Client: A tryptophan stands out at this site on methionine aminopeptidase, touching both a loop and a helix of my 87-residue minibinder.

The target sequence: MQSSQPSKLKITAMRRGGRILAQIRDELARRTVVGTTFEEIESWAQKLLREHHVSASFSTVPGYSWATCIMLNDALCHGIPQNGVVSNGDLVTIDVGLLSDGYHLDTTVSFAVGDATAKVREFLAIGKKSLQAAIAKVKPGVSVYTISKAMEKVLDAHGFGVVYQLTGHGIGVQLHMDPSIPVAADKADKRILLSAGQTVAIEVMYTAGNPELMVDSDEWTYRTKDGSLAGMFEETVLVTDTGHEVLTKSL

The starting binder: MKEHMVKRAIKDFRELLIESPDGKVELKRRGPFGQLVRDKIRSIEDLEKVIKNVIKYGEKYKYEKAVIRLVNKDTGKVKDLILEINQ

Here is the predicted structure of the unmutated complex.
Amino acid sequence: MQSSQPSKLKITAMRRGGRILAQIRDELARRTVVGTTFEEIESWAQKLLREHHVSASFSTVPGYSWATCIMLNDALCHGIPQNGVVSNGDLVTIDVGLLSDGYHLDTTVSFAVGDATAKVREFLAIGKKSLQAAIAKVKPGVSVYTISKAMEKVLDAHGFGVVYQLTGHGIGVQLHMDPSIPVAADKADKRILLSAGQTVAIEVMYTAGNPELMVDSDEWTYRTKDGSLAGMFEETVLVTDTGHEVLTKSL
Amino acid sequence: MKEHMVKRAIKDFRELLIESPDGKVELKRRGPFGQLVRDKIRSIEDLEKVIKNVIKYGEKYKYEKAVIRLVNKDTGKVKDLILEINQ
């Protein structure tokens, strides 16, 4: 006999937090135009979090005091939201997380600002398709391998770099929980199965060139070693009794 | 303390390669942001760089310890190491 009270409370909280986070993410992206500073995006995120009476997930990370990670072009993740300005043609990535009722939610969007080329539009479209393919696999009993393979297959088909150094993750009472859900499929993960009630951050991380990353002198930001474009899309997903629910889905 | 931990990691790395000298070794650890990071370890130099960075970040952010997992991707053999960082 399993008590469902903690699981019900978790799911209710994360559904509410997920709707709020999706609204915040979409609003941040909508406001971001040529000339927008990183400090402005971070300030908007902080204000929106306060207005919804939730707190920043990422500021619970030791040494990280911001609500967002902001990246341009060849920067993939963990970009400090300082000292940057969005320029025409930039590929912007915003990662934002919240903590609500003791539960973390996490989401990321990449988008082009200003005049995007057909190649940039394709790069973004394929990243979205890759994430959607992975999410479509989520159900009770699915392996992490199957989820990863769905992402990897889409990226490989278009010749994009499949990032291996970082992974999606379980999420809930902690921002980063087991299991790790890589983009680069690992056969060892066939043994790792998802169960109903689990919540995971599924994130595609990919490049227009070689997938090898380096860490900036700021000791946080990951960027492509070869300077090619990097992109990231991420949703928090609940495993339901029969399938999945995207908690951070656009409203 | 750093030298002892680096030497232990080198020993573990070499032990993973005894039956598989050209084996592909991957290091798994938590990064500063808290998510799993996977590094390809192609040499003792690679290993030393990663271990020193893990210790550096742990000292800076006051972690007591860090868990490192070395995996030989060809054999599936694993060595786990706990790095003691702050006392």

Consultant: That is the target's Trp220, met by the binder's Pro32, Phe33 and Tyr61. All structures and binding changes here are computed, not measured. Each round is compared with the best design so far, the reference.

Client: Binder Arg29, on the first strand, grazes target Tyr222, and Lys56, on the second helix, forms a salt bridge with target Glu219. Would R29E/K56M make the binder better?

Consultant: Probably not; it looks far worse, with no dependable binding pose. Making the binder more negative near an acidic patch may hurt, but neither swap can be singled out.

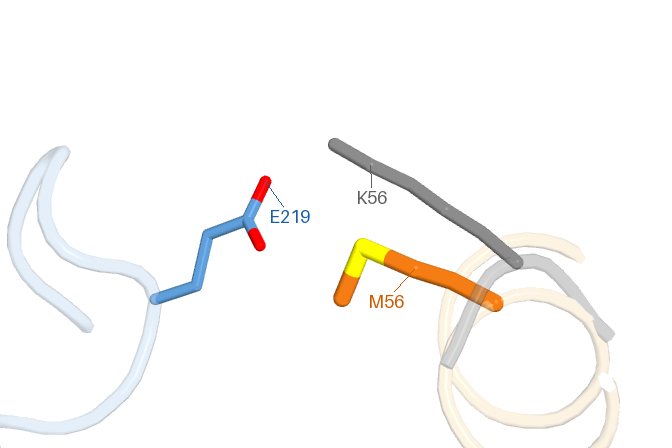
K56M overlaid on the reference pose near target Glu219, with the old side chain gray, the new one orange and the target blue. Throughout, dashed lines are the polar contacts of just the one model drawn; a bond that most other predictions lack is treated as absent in the text.

Client: The binder's loop residue Phe33 nestles among target Phe58, Val61, Tyr64, Cys69, His78, His176 and Trp220. Its Lys40, on the second strand, touches target Tyr164. True or false: F33I/K40M would boost affinity.

Consultant: False; predicted affinity drops sharply, and the binder's placement becomes uncertain. Isoleucine probably cannot fill this largely aromatic pocket as a flat ring does, although the swaps come together.

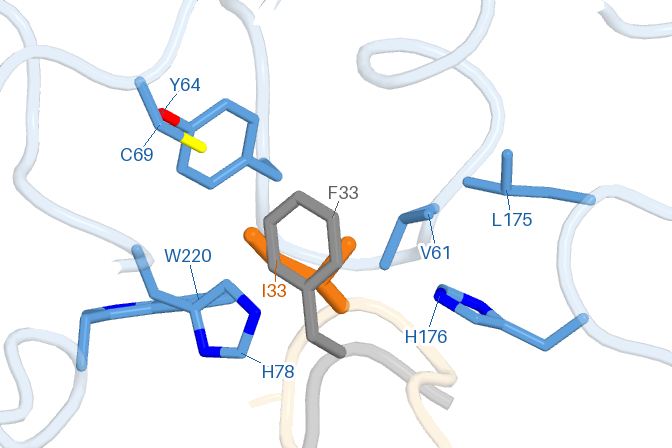
F33I among target residues including Tyr64, His78 and Trp220.

Client: Binder Arg38, on the second strand, shares a backbone hydrogen bond with target Gln165 and leans on target Pro182. Does R29I/R38F retain, exceed or fall short of the reference's binding?

Consultant: It is predicted to fall far short. No convincing complex emerges. A rigid ring may crowd the backbone pairing, though the swap at 29 could also contribute.

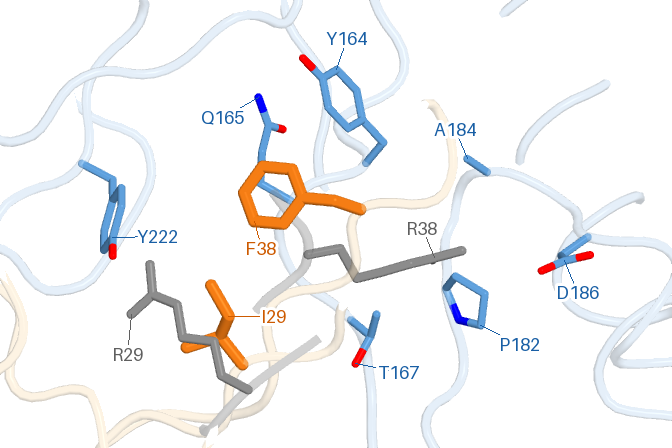
R29I/R38F with target residues including Gln165, Pro182 and Tyr222.

Client: Would R29M/F33Q help, replacing the arginine beside target Tyr222 and the ring in the pocket?

Consultant: Probably not; it looks much worse, and no contacts can be trusted. Burying a polar amide among hydrophobic side chains is a plausible cost.

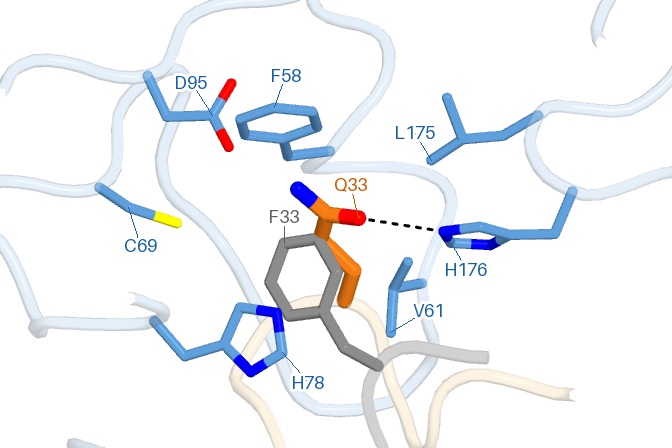
F33Q with target residues including Phe58, His78 and Asp95.

Client: True or false: F33V/R38W, changing the pocket residue and the partner of target Gln165, would raise affinity.

Consultant: False; modelled affinity falls steeply, with no clear docking position. Valine may underfill the pocket, tryptophan may crowd the strand, or both.

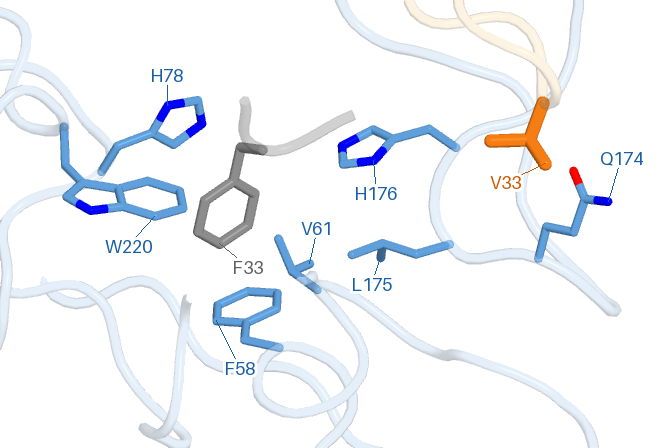
F33V overlaid on the reference pose, near target Phe58, His176 and Trp220.

Client: Binder Arg30, on the first strand, makes a salt bridge with target Asp178. How does R30M/F33G compare with the reference?

Consultant: Its computed binding falls well short, and its pose is unresolved. Methionine cannot keep the charge pair, and glycine offers the pocket no side chain, so either loss could matter.

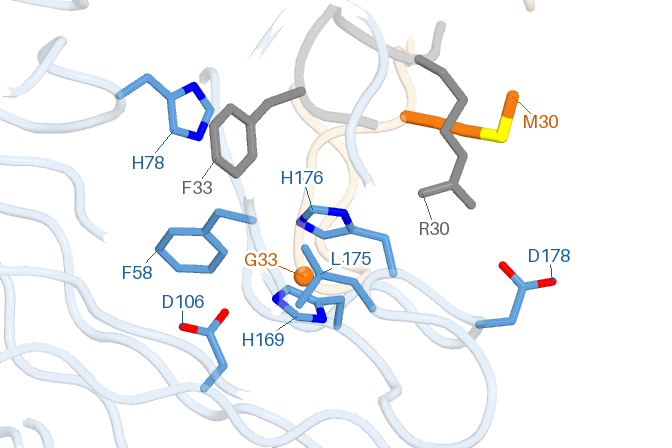
R30M/F33G overlaid on the reference pose, near target Phe58, His176 and Asp178.

Client: Binder Tyr63, in a loop, rests against target Pro62. Would changing it along with the pocket residue, as F33L/Y63F, be an improvement?

Consultant: Probably not; it looks far worse, without a reliable pose. Leucine is hydrophobic too, so the pocket may need a ring's shape, although losing the tyrosine hydroxyl might also count.

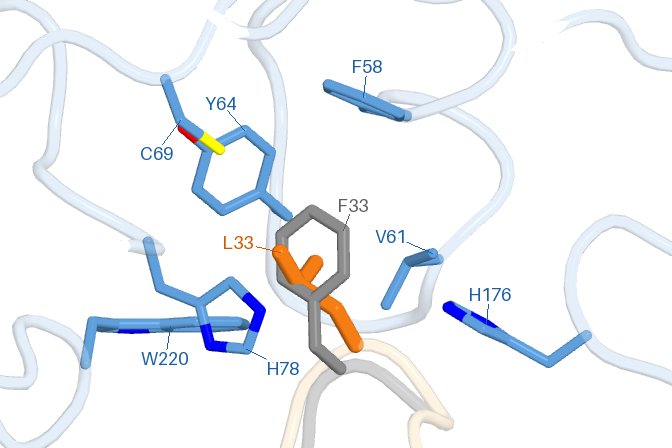
F33L among target residues including Phe58, Tyr64 and Trp220.

Client: True or false: F33G/Y63F, at those same positions, would strengthen binding.

Consultant: False; binding is expected to weaken greatly, and again no arrangement is credible. An emptied pocket is the likeliest reason, though Phe33 is never swapped alone.

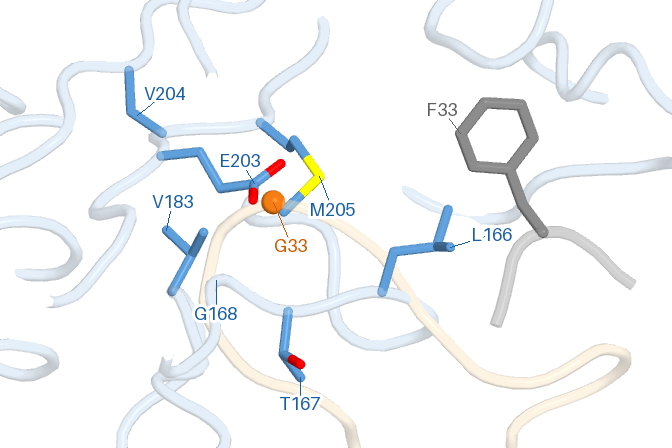
F33G overlaid on the reference pose, with target residues including Leu166, Thr167 and Glu203.

Client: Binder Asp12 and Ile44, on the first and second helices, make no lasting target contact. Does D12N/I44V match, beat or trail the reference?

Consultant: It roughly matches it in predicted binding, so the starting design stays. Neither new residue engages the target. Binder Arg30 loses its bridge to target Asp178, which suggests that pair is dispensable.

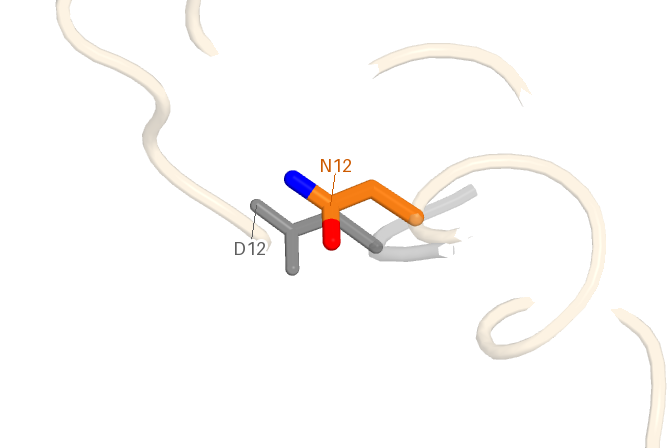
D12N, with no target residue near enough to draw.

Client: Binder Gln35, on the second strand, hydrogen-bonds to the target's His78 and Thr167 backbone, and touches its Leu166 and His176. Would Q35K/R38K, also altering the partner of target Gln165, do better?

Consultant: Probably not; it looks unchanged and is set aside. Binder Lys35 trades those hydrogen bonds for a salt bridge with target Glu203, perhaps an even exchange. Binder Lys38 keeps the backbone bond but leaves target Pro182, and the binder's Arg30 bridge disappears.

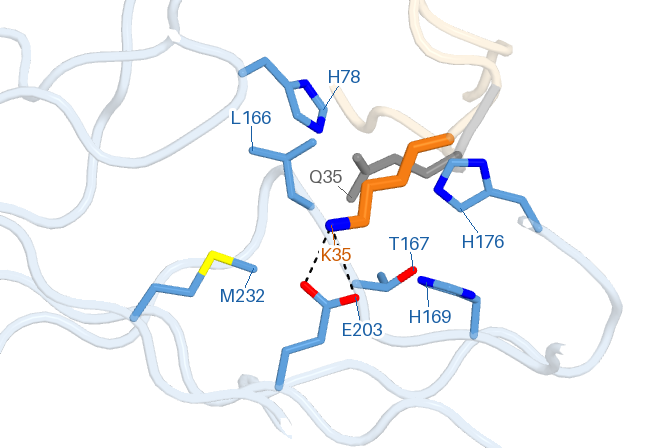
Q35K with target residues including Leu166, His176 and Glu203.

Client: Binder Asn53, on the second helix, has no regular partner, while Arg29 only brushes target Tyr222. True or false: R29Y/N53R would boost affinity.

Consultant: True, predicted affinity goes up, and this becomes the reference. Binder Arg53 lies against target Val215 and hydrogen-bonds to the backbone of target Glu219, whereas Tyr29 holds no contact. Arginine's reach may explain the gain, but the pair shares the credit. Elsewhere, binder Asp39 gains a hydrogen bond to target Gln165, and binder Arg30 and Lys60 lose their salt bridges.

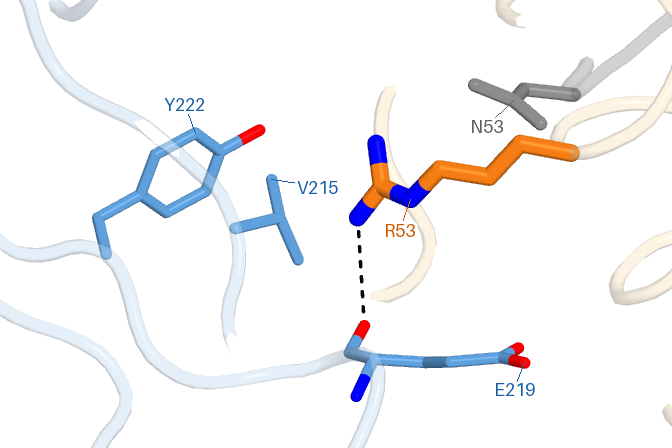
N53R beside target Val215, Glu219 and Tyr222.

Client: Binder Pro21, in a loop, has no stable target contact, and Lys56 pairs with target Glu219. Where does P21K/K56R stand against the new reference?

Consultant: It retains about the same modelled binding and is not adopted. Binder Arg56 keeps the bridge, as suits another long cation, and Lys21 finds no partner. Binder Gln35 loses its hydrogen bonds and its contact with target Leu166, apparently at little cost.

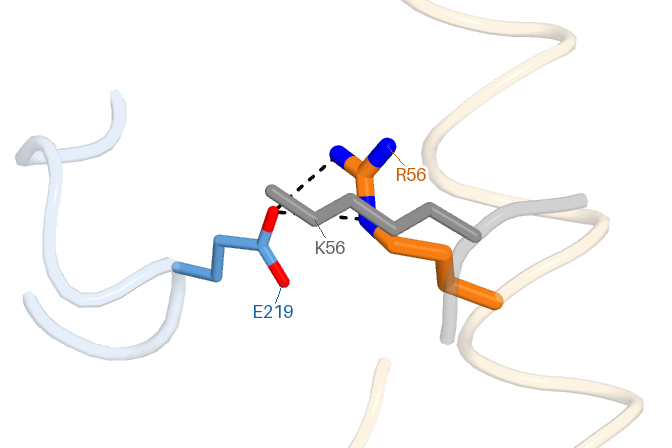
K56R beside target Glu219.

Client: Binder Arg38 and Asp39 both hydrogen-bond to target Gln165. Would R38Y/D39P improve the design?

Consultant: Probably not; it looks much worse, with no trustworthy placement. Proline lacks a backbone amide hydrogen and may distort the strand, while tyrosine again brings a ring to 38.

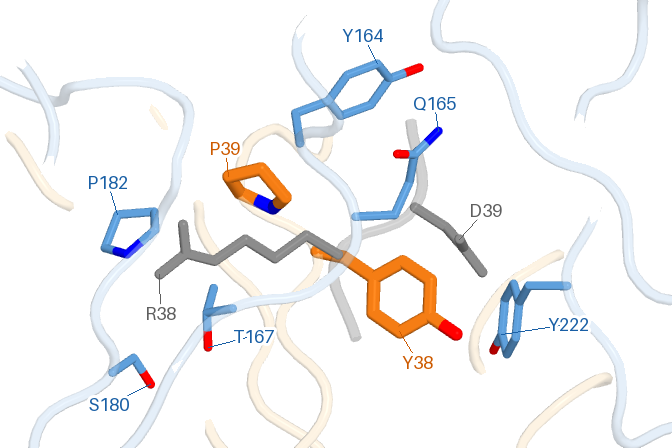
R38Y/D39P with target residues including Tyr164, Gln165 and Pro182.

Client: True or false: K40M/K56L, replacing the lysines that meet target Tyr164 and Glu219, would tighten binding.

Consultant: False; computed affinity stays level, and the reference stands. Binder Met40 still touches target Tyr164, and Leu56 rests on target Glu219 without a salt bridge. That charge seems optional, at least with binder Arg53 present.

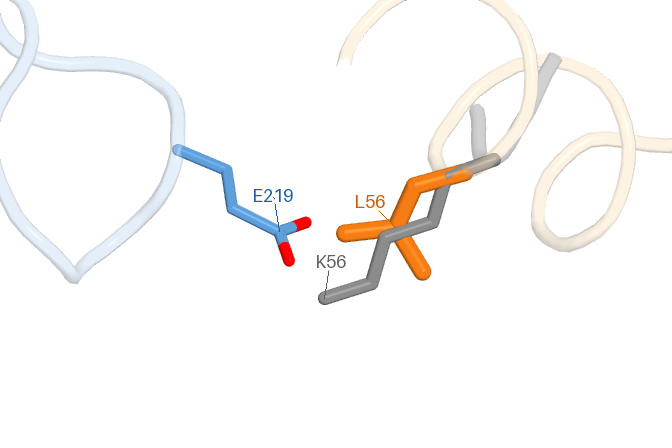
K56L beside target Glu219.

Client: Binder Lys40 contacts target Tyr164, while Val54, on the second helix, has no persistent target contact. Does K40R/V54I retain, exceed or fall short of the reference's binding?

Consultant: It is predicted to exceed it, and both swaps carry forward. Binder Arg40 only skims target Tyr164, and Ile54 makes no lasting contact, so their own contacts don't explain the gain. The effect may be indirect: binder Arg42 gains a salt bridge with target Glu212, though binder Gln35 lets go of target Leu166 and Thr167.

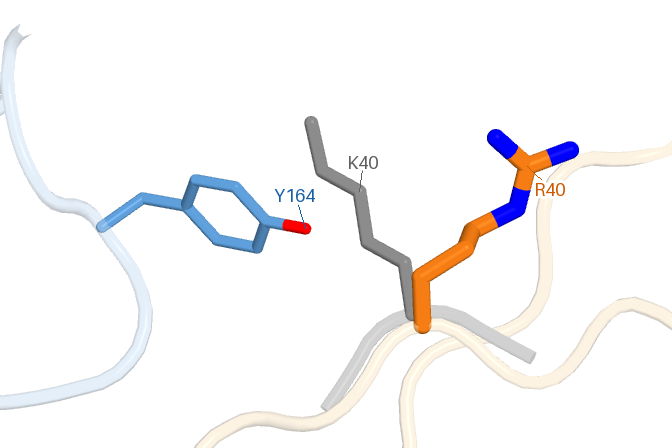
K40R beside target Tyr164.

Client: Binder Arg38 now meets target Gln165 and Pro182, and Lys56 lies against target Glu219 in a salt bridge. Would R38K/K56R make the binder better?

Consultant: Probably not; it looks unchanged, so the reference stays. Some packing goes, but the backbone bond and salt bridge survive, which is presumably enough.

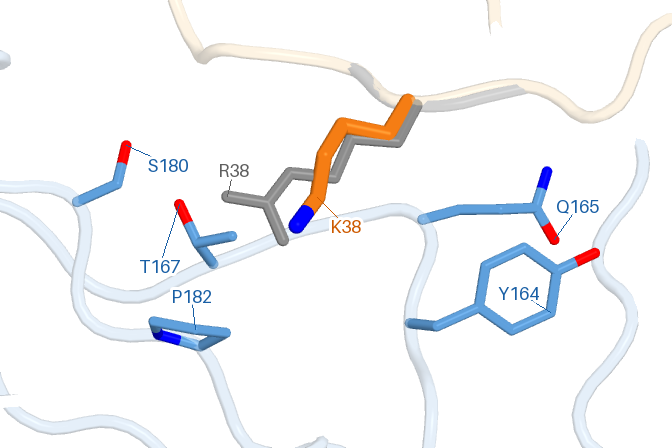
R38K with target residues including Gln165 and Pro182.

Client: Which design comes out best overall?

Consultant: The one carrying R29Y/K40R/N53R/V54I, with a confidently modelled interface and better predicted binding than the start: MKEHMVKRAIKDFRELLIESPDGKVELKYRGPFGQLVRDRIRSIEDLEKVIKRIIKYGEKYKYEKAVIRLVNKDTGKVKDLILEINQ

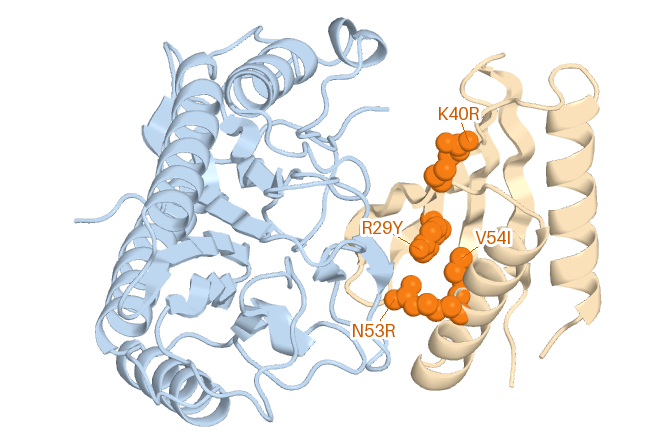
The final complex, with the target pale blue, the binder pale orange and the changed side chains as orange spheres.

Client: So what does this target want from a binder?

Consultant: The predictions favor phenylalanine at binder position 33 in the aromatic pocket, with binder Pro32 and Tyr61 against target Trp220 and binder Tyr63 on target Pro62. On the second strand, they favor flexible arginine or lysine at 38, its backbone paired with target Gln165, and accept glutamine or lysine at 35.

The best design adds a long hydrogen-bond donor, Arg53, reaching target Val215 and Glu219, and pairs its Arg42 with target Glu212, though each gain comes from a double swap. The salt bridges from binder positions 30, 56 and 60 look negotiable. With the same caution about paired swaps, the predictions argue against smaller, aliphatic or polar residues at 33, aromatic rings at 38, proline at 39, and an acid at 29 combined with an uncharged 56.